User: The target is an HTH merR-type domain-containing protein from Bacillales, and the binder is a nanobody, numbered sequentially along its chain. How does the starting design sit?

Target: MESKVMSIGVVCELTGLTERQIRYYEERKLIFPERTKGGNRRYSFEDVKIIQEIHQKMQEGFNTFELKELNKTKKQRCTPIFR

Starting design: QVQLVESGGGLVQAGGSLRLSCAASGRTISTYSVGWFRRAPGKEREFVATINRSGDITFYTDSVKGRFTISRDHAKNTVSLQMNSLRPEDTAVYYCAAKRGYDGSSRESYYEYWGQGTRVTVSA

Model: It sits on two loops. In CDR2, D56 forms a salt bridge with target R20, I57 lies against target Q21 and Y24, and F59 covers target H55, M58 and Q59.

In CDR3, Y102 rests on target R28, while D103 hydrogen-bonds to target Y24 and T64. Binder S105, S106 and R107 bond to the target backbone at G61, Q59 and E60 respectively, and Y110 bonds to target E66. Every structure here, like every gain, loss or tie, is a computational estimate rather than a measurement.

User: What does the first step, I57F+S106A, do?

Model: It scores about level with the starting design, which is kept. The F57 ring retains isoleucine's contacts and also reaches target Y25 and M58, while binder Y60 and D62 gain hydrogen bonds to target Q59. Against that, A106 loses serine's bond to the target backbone, and binder D56 sits near the like charge of target E27. These changes may cancel out.

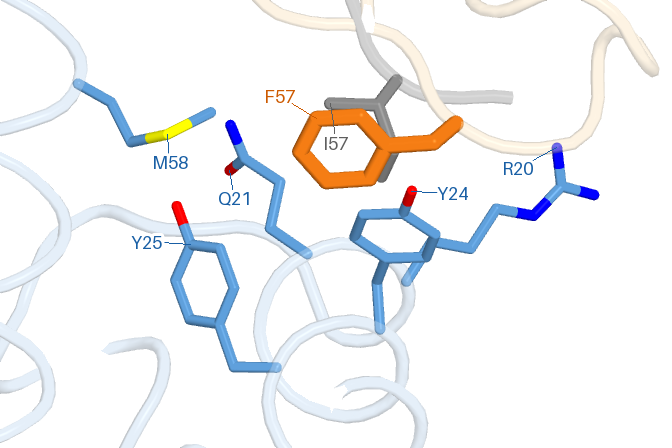
I57F, with the old side chain gray, the new one orange, and target R20, Q21, Y24, Y25 and M58 blue. Only one of the repeated predictions is pictured each time, with dashes for its possible hydrogen bonds; the text goes by what most predictions agree on, which may be fewer bonds.

User: What about S54K+Y110N?

Model: This pair scores below the starting design. S54 has no stable target contact, whereas Y110 bonds to target E66, which the shorter asparagine may not reach. The variant cannot be placed reliably, so neither mutation can be singled out.

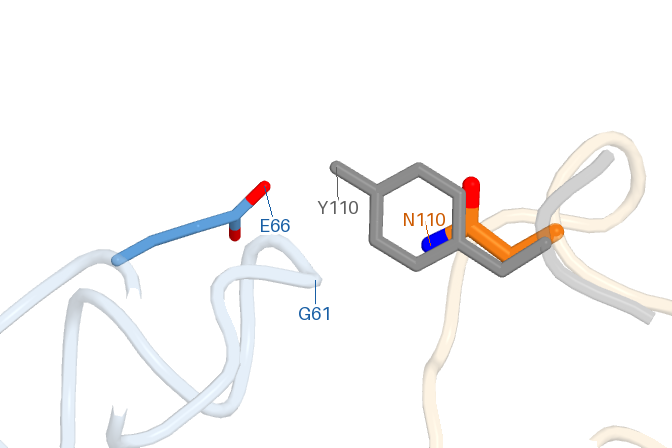
Y110N with target G61 and E66.

User: And I57L+R107S+S109G?

Model: It also scores below the start, with an uncertain pose. R107 lies along target G61 and F62, a surface serine probably cannot cover. Leucine also reshapes the side chain facing target Q21 and Y24, and glycine may loosen CDR3, though S109 has no lasting contact.

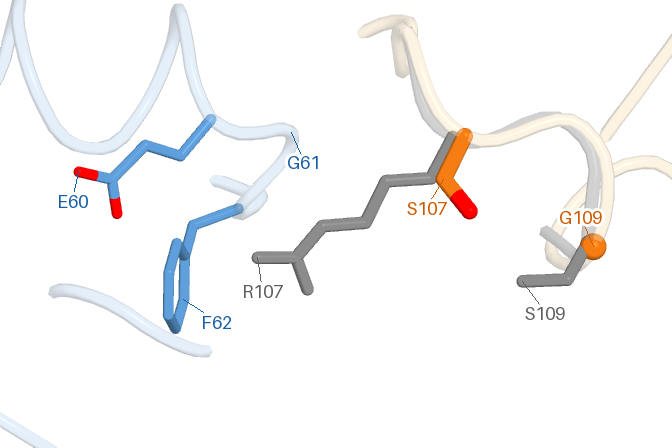
R107S+S109G laid onto the earlier design's pose, with target E60, G61 and F62.

User: How does D103E fare alone?

Model: It scores below the starting design. D103 fits against target M58, N63 and T64 while bonding to Y24 and T64. Glutamate keeps the charge but adds a carbon, which may misalign those bonds in this sequence, though no dependable pose shows it.

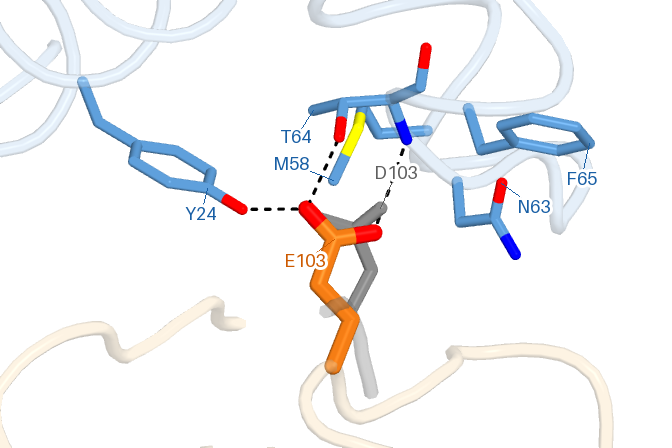
D103E with target Y24, M58, N63, T64 and F65.

User: What happens with N52Y+Y102W+S105L?

Model: The result scores below the start. All three side chains grow: N52 only grazes target Y24, Y102 meets target R28, and S105 bonds to the backbone of target G61. Crowding or the lost serine hydroxyl could be responsible, but the new contacts are unresolved.

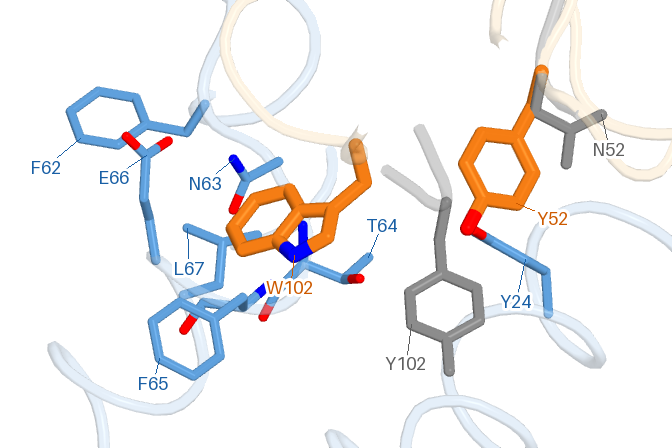
Y102W and N52Y laid onto the earlier design's pose, with target Y24 and F62 through L67.

User: And I57F+Y102E+D103E?

Model: This scores above the start and becomes the best design so far. F57 spreads across target Q21, Y24, Y25 and M58. E103 keeps the bonds to target Y24 and T64, while E102 gives up tyrosine's contact with target R28 and finds no regular partner. In the framework, Y60 bonds to target Q59 and D62 to target H55 and Q59, although binder D56 loses its salt bridge.

Since D103E alone scores lower and I57F ties when paired with S106A, the benefit may come from Y102E or from the combination.

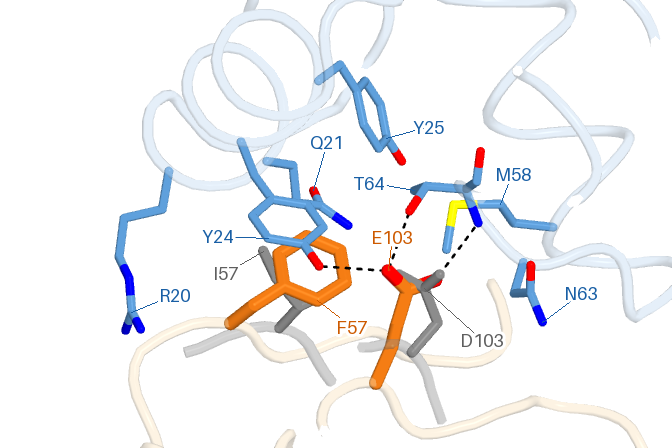
D103E and I57F with target R20, Q21, Y24, Y25, M58, N63 and T64.

User: Building on those three mutations, what does G55D+F59H do?

Model: It scores far below the best design so far and has no clear placement. F59 presses against target H55, M58 and Q59, and the smaller, more polar histidine may suit that patch poorly. Binder G55 makes no consistent contact, but replacing it could restrict the CDR2 turn.

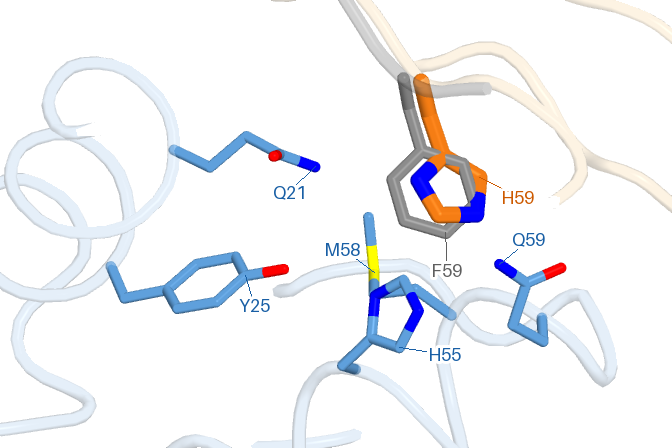
F59H with target Q21, Y25, H55, M58 and Q59.

User: What about S106Q?

Model: That single mutation scores far below the best design so far. S106 now bonds to the target backbone at M58 and G61. So close an approach probably leaves too little room for glutamine, although the variant's own pose is uncertain.

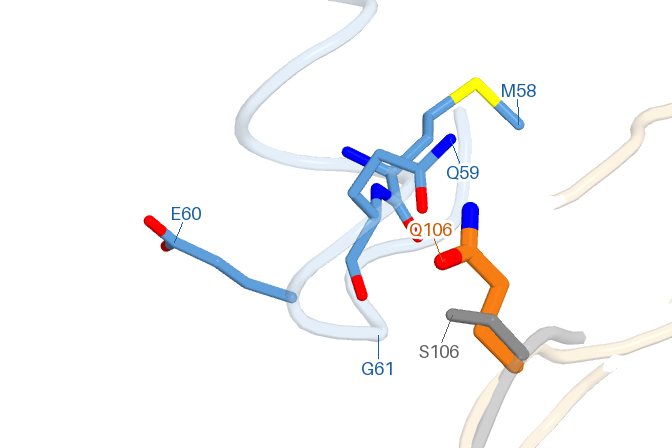
S106Q laid onto the earlier design's pose, with target M58 through G61.

User: And D56G+F57P?

Model: The pair scores far below the best design so far, without a trustworthy pose. Proline removes the ring that covers target Y24, Y25 and M58. Both mutations also alter backbone flexibility, which may disturb the bond from the backbone of D56 to target R20.

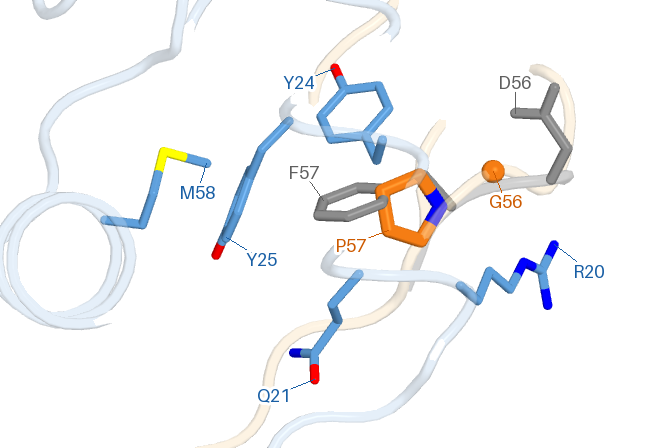
F57P and D56G with target R20, Q21, Y24, Y25 and M58.

User: How does G55E+F57I+T58V compare?

Model: It scores below the best design so far. Its contacts are uncertain, but returning to isoleucine plausibly gives up the reach to target Y25 and M58. The added charge at binder position 55 could also matter, as could the hydroxyl lost from T58, which just brushes target Q21.

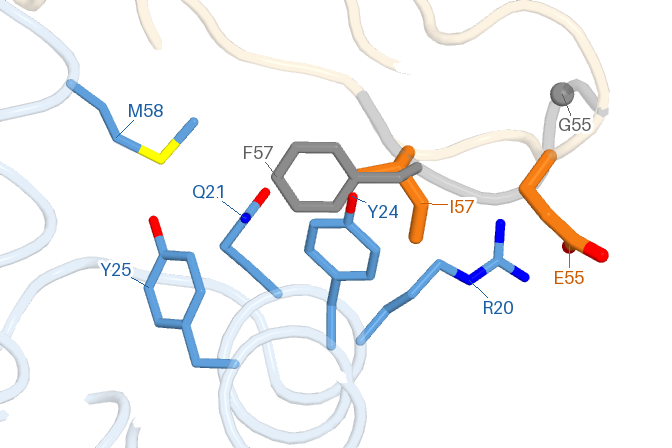
F57I and G55E with target R20, Q21, Y24, Y25 and M58.

User: What does N52V do?

Model: It scores above the best design so far and is carried forward. N52 has no stable contact in that design, and valine only skims target Y24, so direct contact explains little.

The larger shifts are in CDR3. E103 gains contact with target F65, and R107 moves its backbone partner from target E60 to G61 and forms a salt bridge with target E66, which binder Y110 releases. A small nonpolar residue at 52 may help the neighboring loop settle differently.

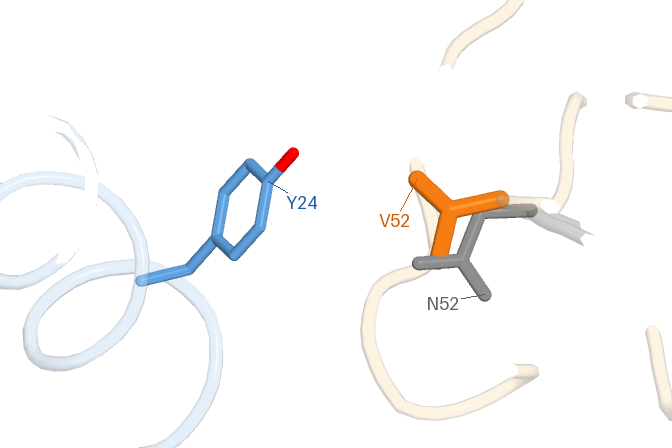
N52V with target Y24.

User: With V52 in place, what about E103Y+R107E?

Model: This step scores far below the best design so far, and no reliable pose emerges. Tyrosine replaces the carboxylate that bonds to target Y24 and T64 with a bulky ring. R107E reverses the charge facing target E66, likely turning attraction into repulsion. Either could account for the drop.

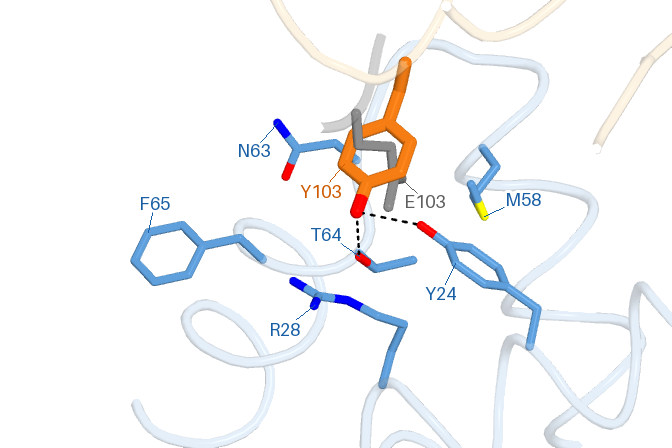
E103Y with target Y24, R28, M58, N63, T64 and F65.

User: And G104N?

Model: It scores far below the best design so far. Glycine lightly touches target N63, and asparagine adds only a glancing contact with target M58. Its neighbor E103, however, gains a salt bridge with target R28 while losing its bond to target Y24 and its close fit against Y24 and T64. A side chain at 104 seems to redirect E103, and the new salt bridge does not appear to compensate.

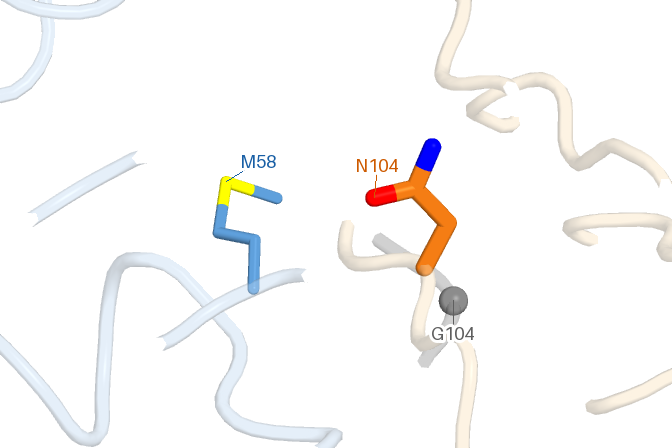
G104N with target M58.

User: What happens with E102I?

Model: The variant scores far below the best design so far, in which E102 now leans on target F65. Isoleucine might seem a natural partner for that ring, so the contact does not explain the result, and the new pose is unclear. The lost charge or the branching near the backbone may matter.

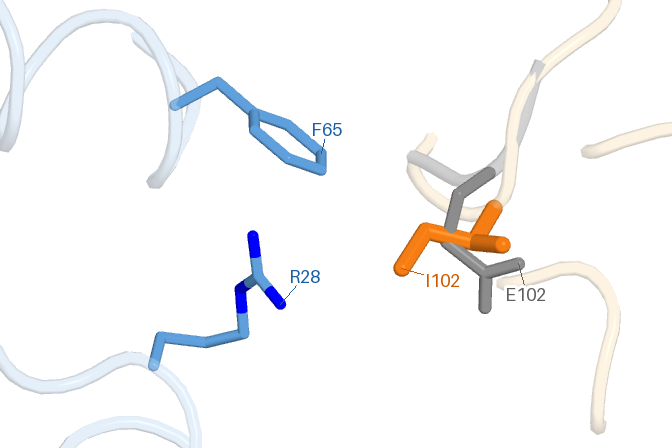
E102I with target R28 and F65.

User: How about E102V+G104S+S106V?

Model: It too scores far below the best design so far and cannot be placed with confidence. It removes the acid beside target F65, adds a side chain near target N63, and puts a branched group where S106 bonds to the target backbone at M58, Q59 and G61. All three positions are sensitive to other single mutations, so any could contribute.

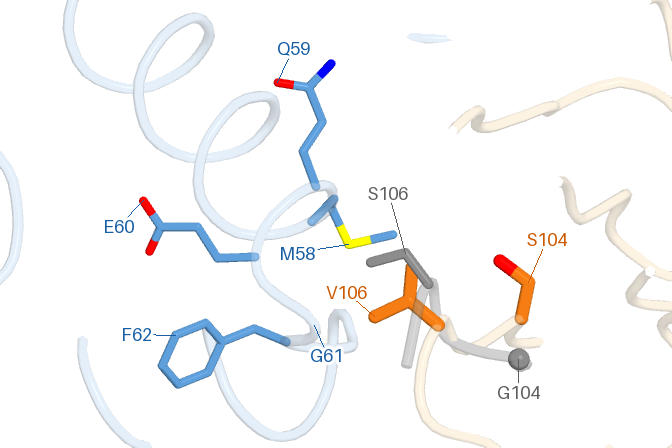
S106V and G104S with target M58 through F62.

User: And F57V+E102L+E103F?

Model: Together they score far below the best design so far. The pose is unsettled, but valine offers less surface than F57 to target Y24, Y25 and M58. Both acids also disappear, and a phenylalanine side chain cannot make E103's bonds to target Y24 and T64.

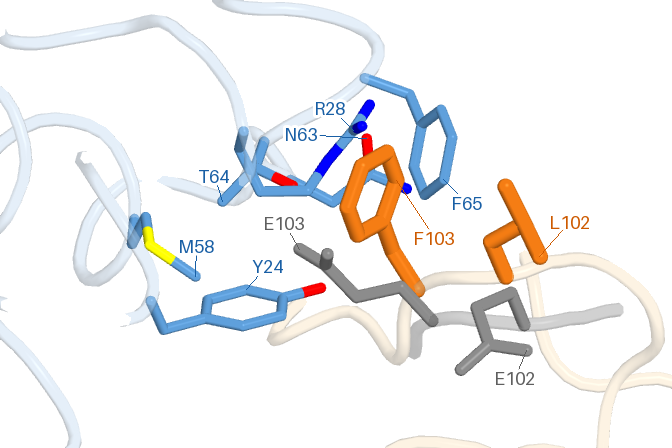
E103F and E102L laid onto the earlier design's pose, with target Y24, R28, M58, N63, T64 and F65.

User: What does K99G+S106A do?

Model: It scores above the best design so far, and both mutations are kept. Position 99 has no persistent target contact before or after. A106 trades serine's hydrogen bonds for faint contact with target M58, Q59 and G61. Elsewhere, D56 regains its salt bridge with target R20, and the backbone of E103 bonds to target N63. Glycine may let CDR3 adjust while alanine preserves a close fit, but neither mutation is tested alone.

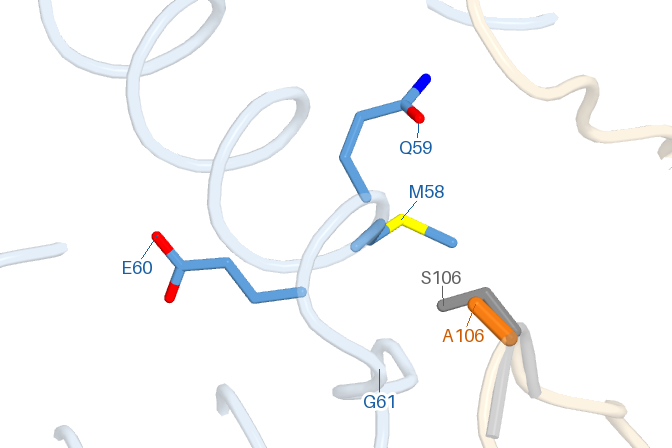
S106A with target M58, Q59, E60 and G61.

User: Which design comes out best, and what does this target want from a binder?

Model: The best carries N52V+I57F+K99G+Y102E+D103E+S106A. It scores far above the start, and its predicted interface is moderately confident.

Final design: QVQLVESGGGLVQAGGSLRLSCAASGRTISTYSVGWFRRAPGKEREFVATIVRSGDFTFYTDSVKGRFTISRDHAKNTVSLQMNSLRPEDTAVYYCAAGRGEEGSARESYYEYWGQGTRVTVSA

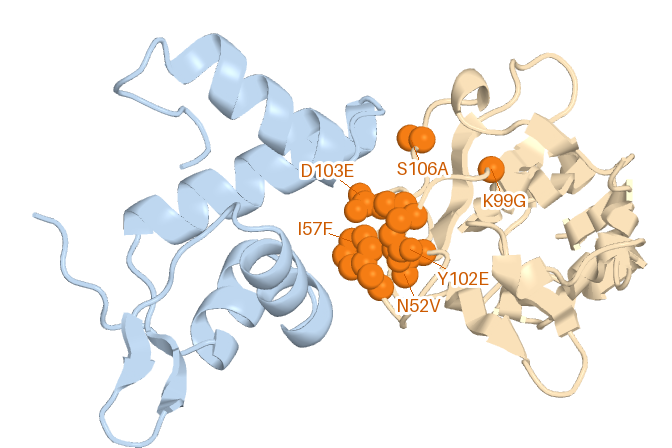
The final complex, with the target pale blue, the binder pale orange and side chains that differ from the start as orange spheres.

The predictions favor aromatic rings in CDR2 against the target's helices: F57 on target Q21, Y24, Y25 and M58, and F59 on target H55, M58 and Q59. Polar contacts surround them, with D56 pairing with target R20, framework Y60 and D62 bonding to target Q59, and K65 bonding to the backbone of target G16.

In CDR3, they favor an acid at 103 that bonds to target Y24 and T64, with glutamate scoring well alongside F57 and E102 but not alone. E102 lies against target F65, S105 bonds to the backbone of target G61, and a positive R107 meets target E66. Small residues suit 104 and 106, where size seems to matter more than serine's hydroxyl. Valine at 52 appears to help indirectly, while glycine at 99 is supported only together with A106.

The predictions disfavor asparagine at 104, glutamine at 106 and isoleucine at 102. On the less direct evidence of combined mutations, they also argue against replacing either CDR2 phenylalanine, putting a ring at 103, or removing the positive charge at 107.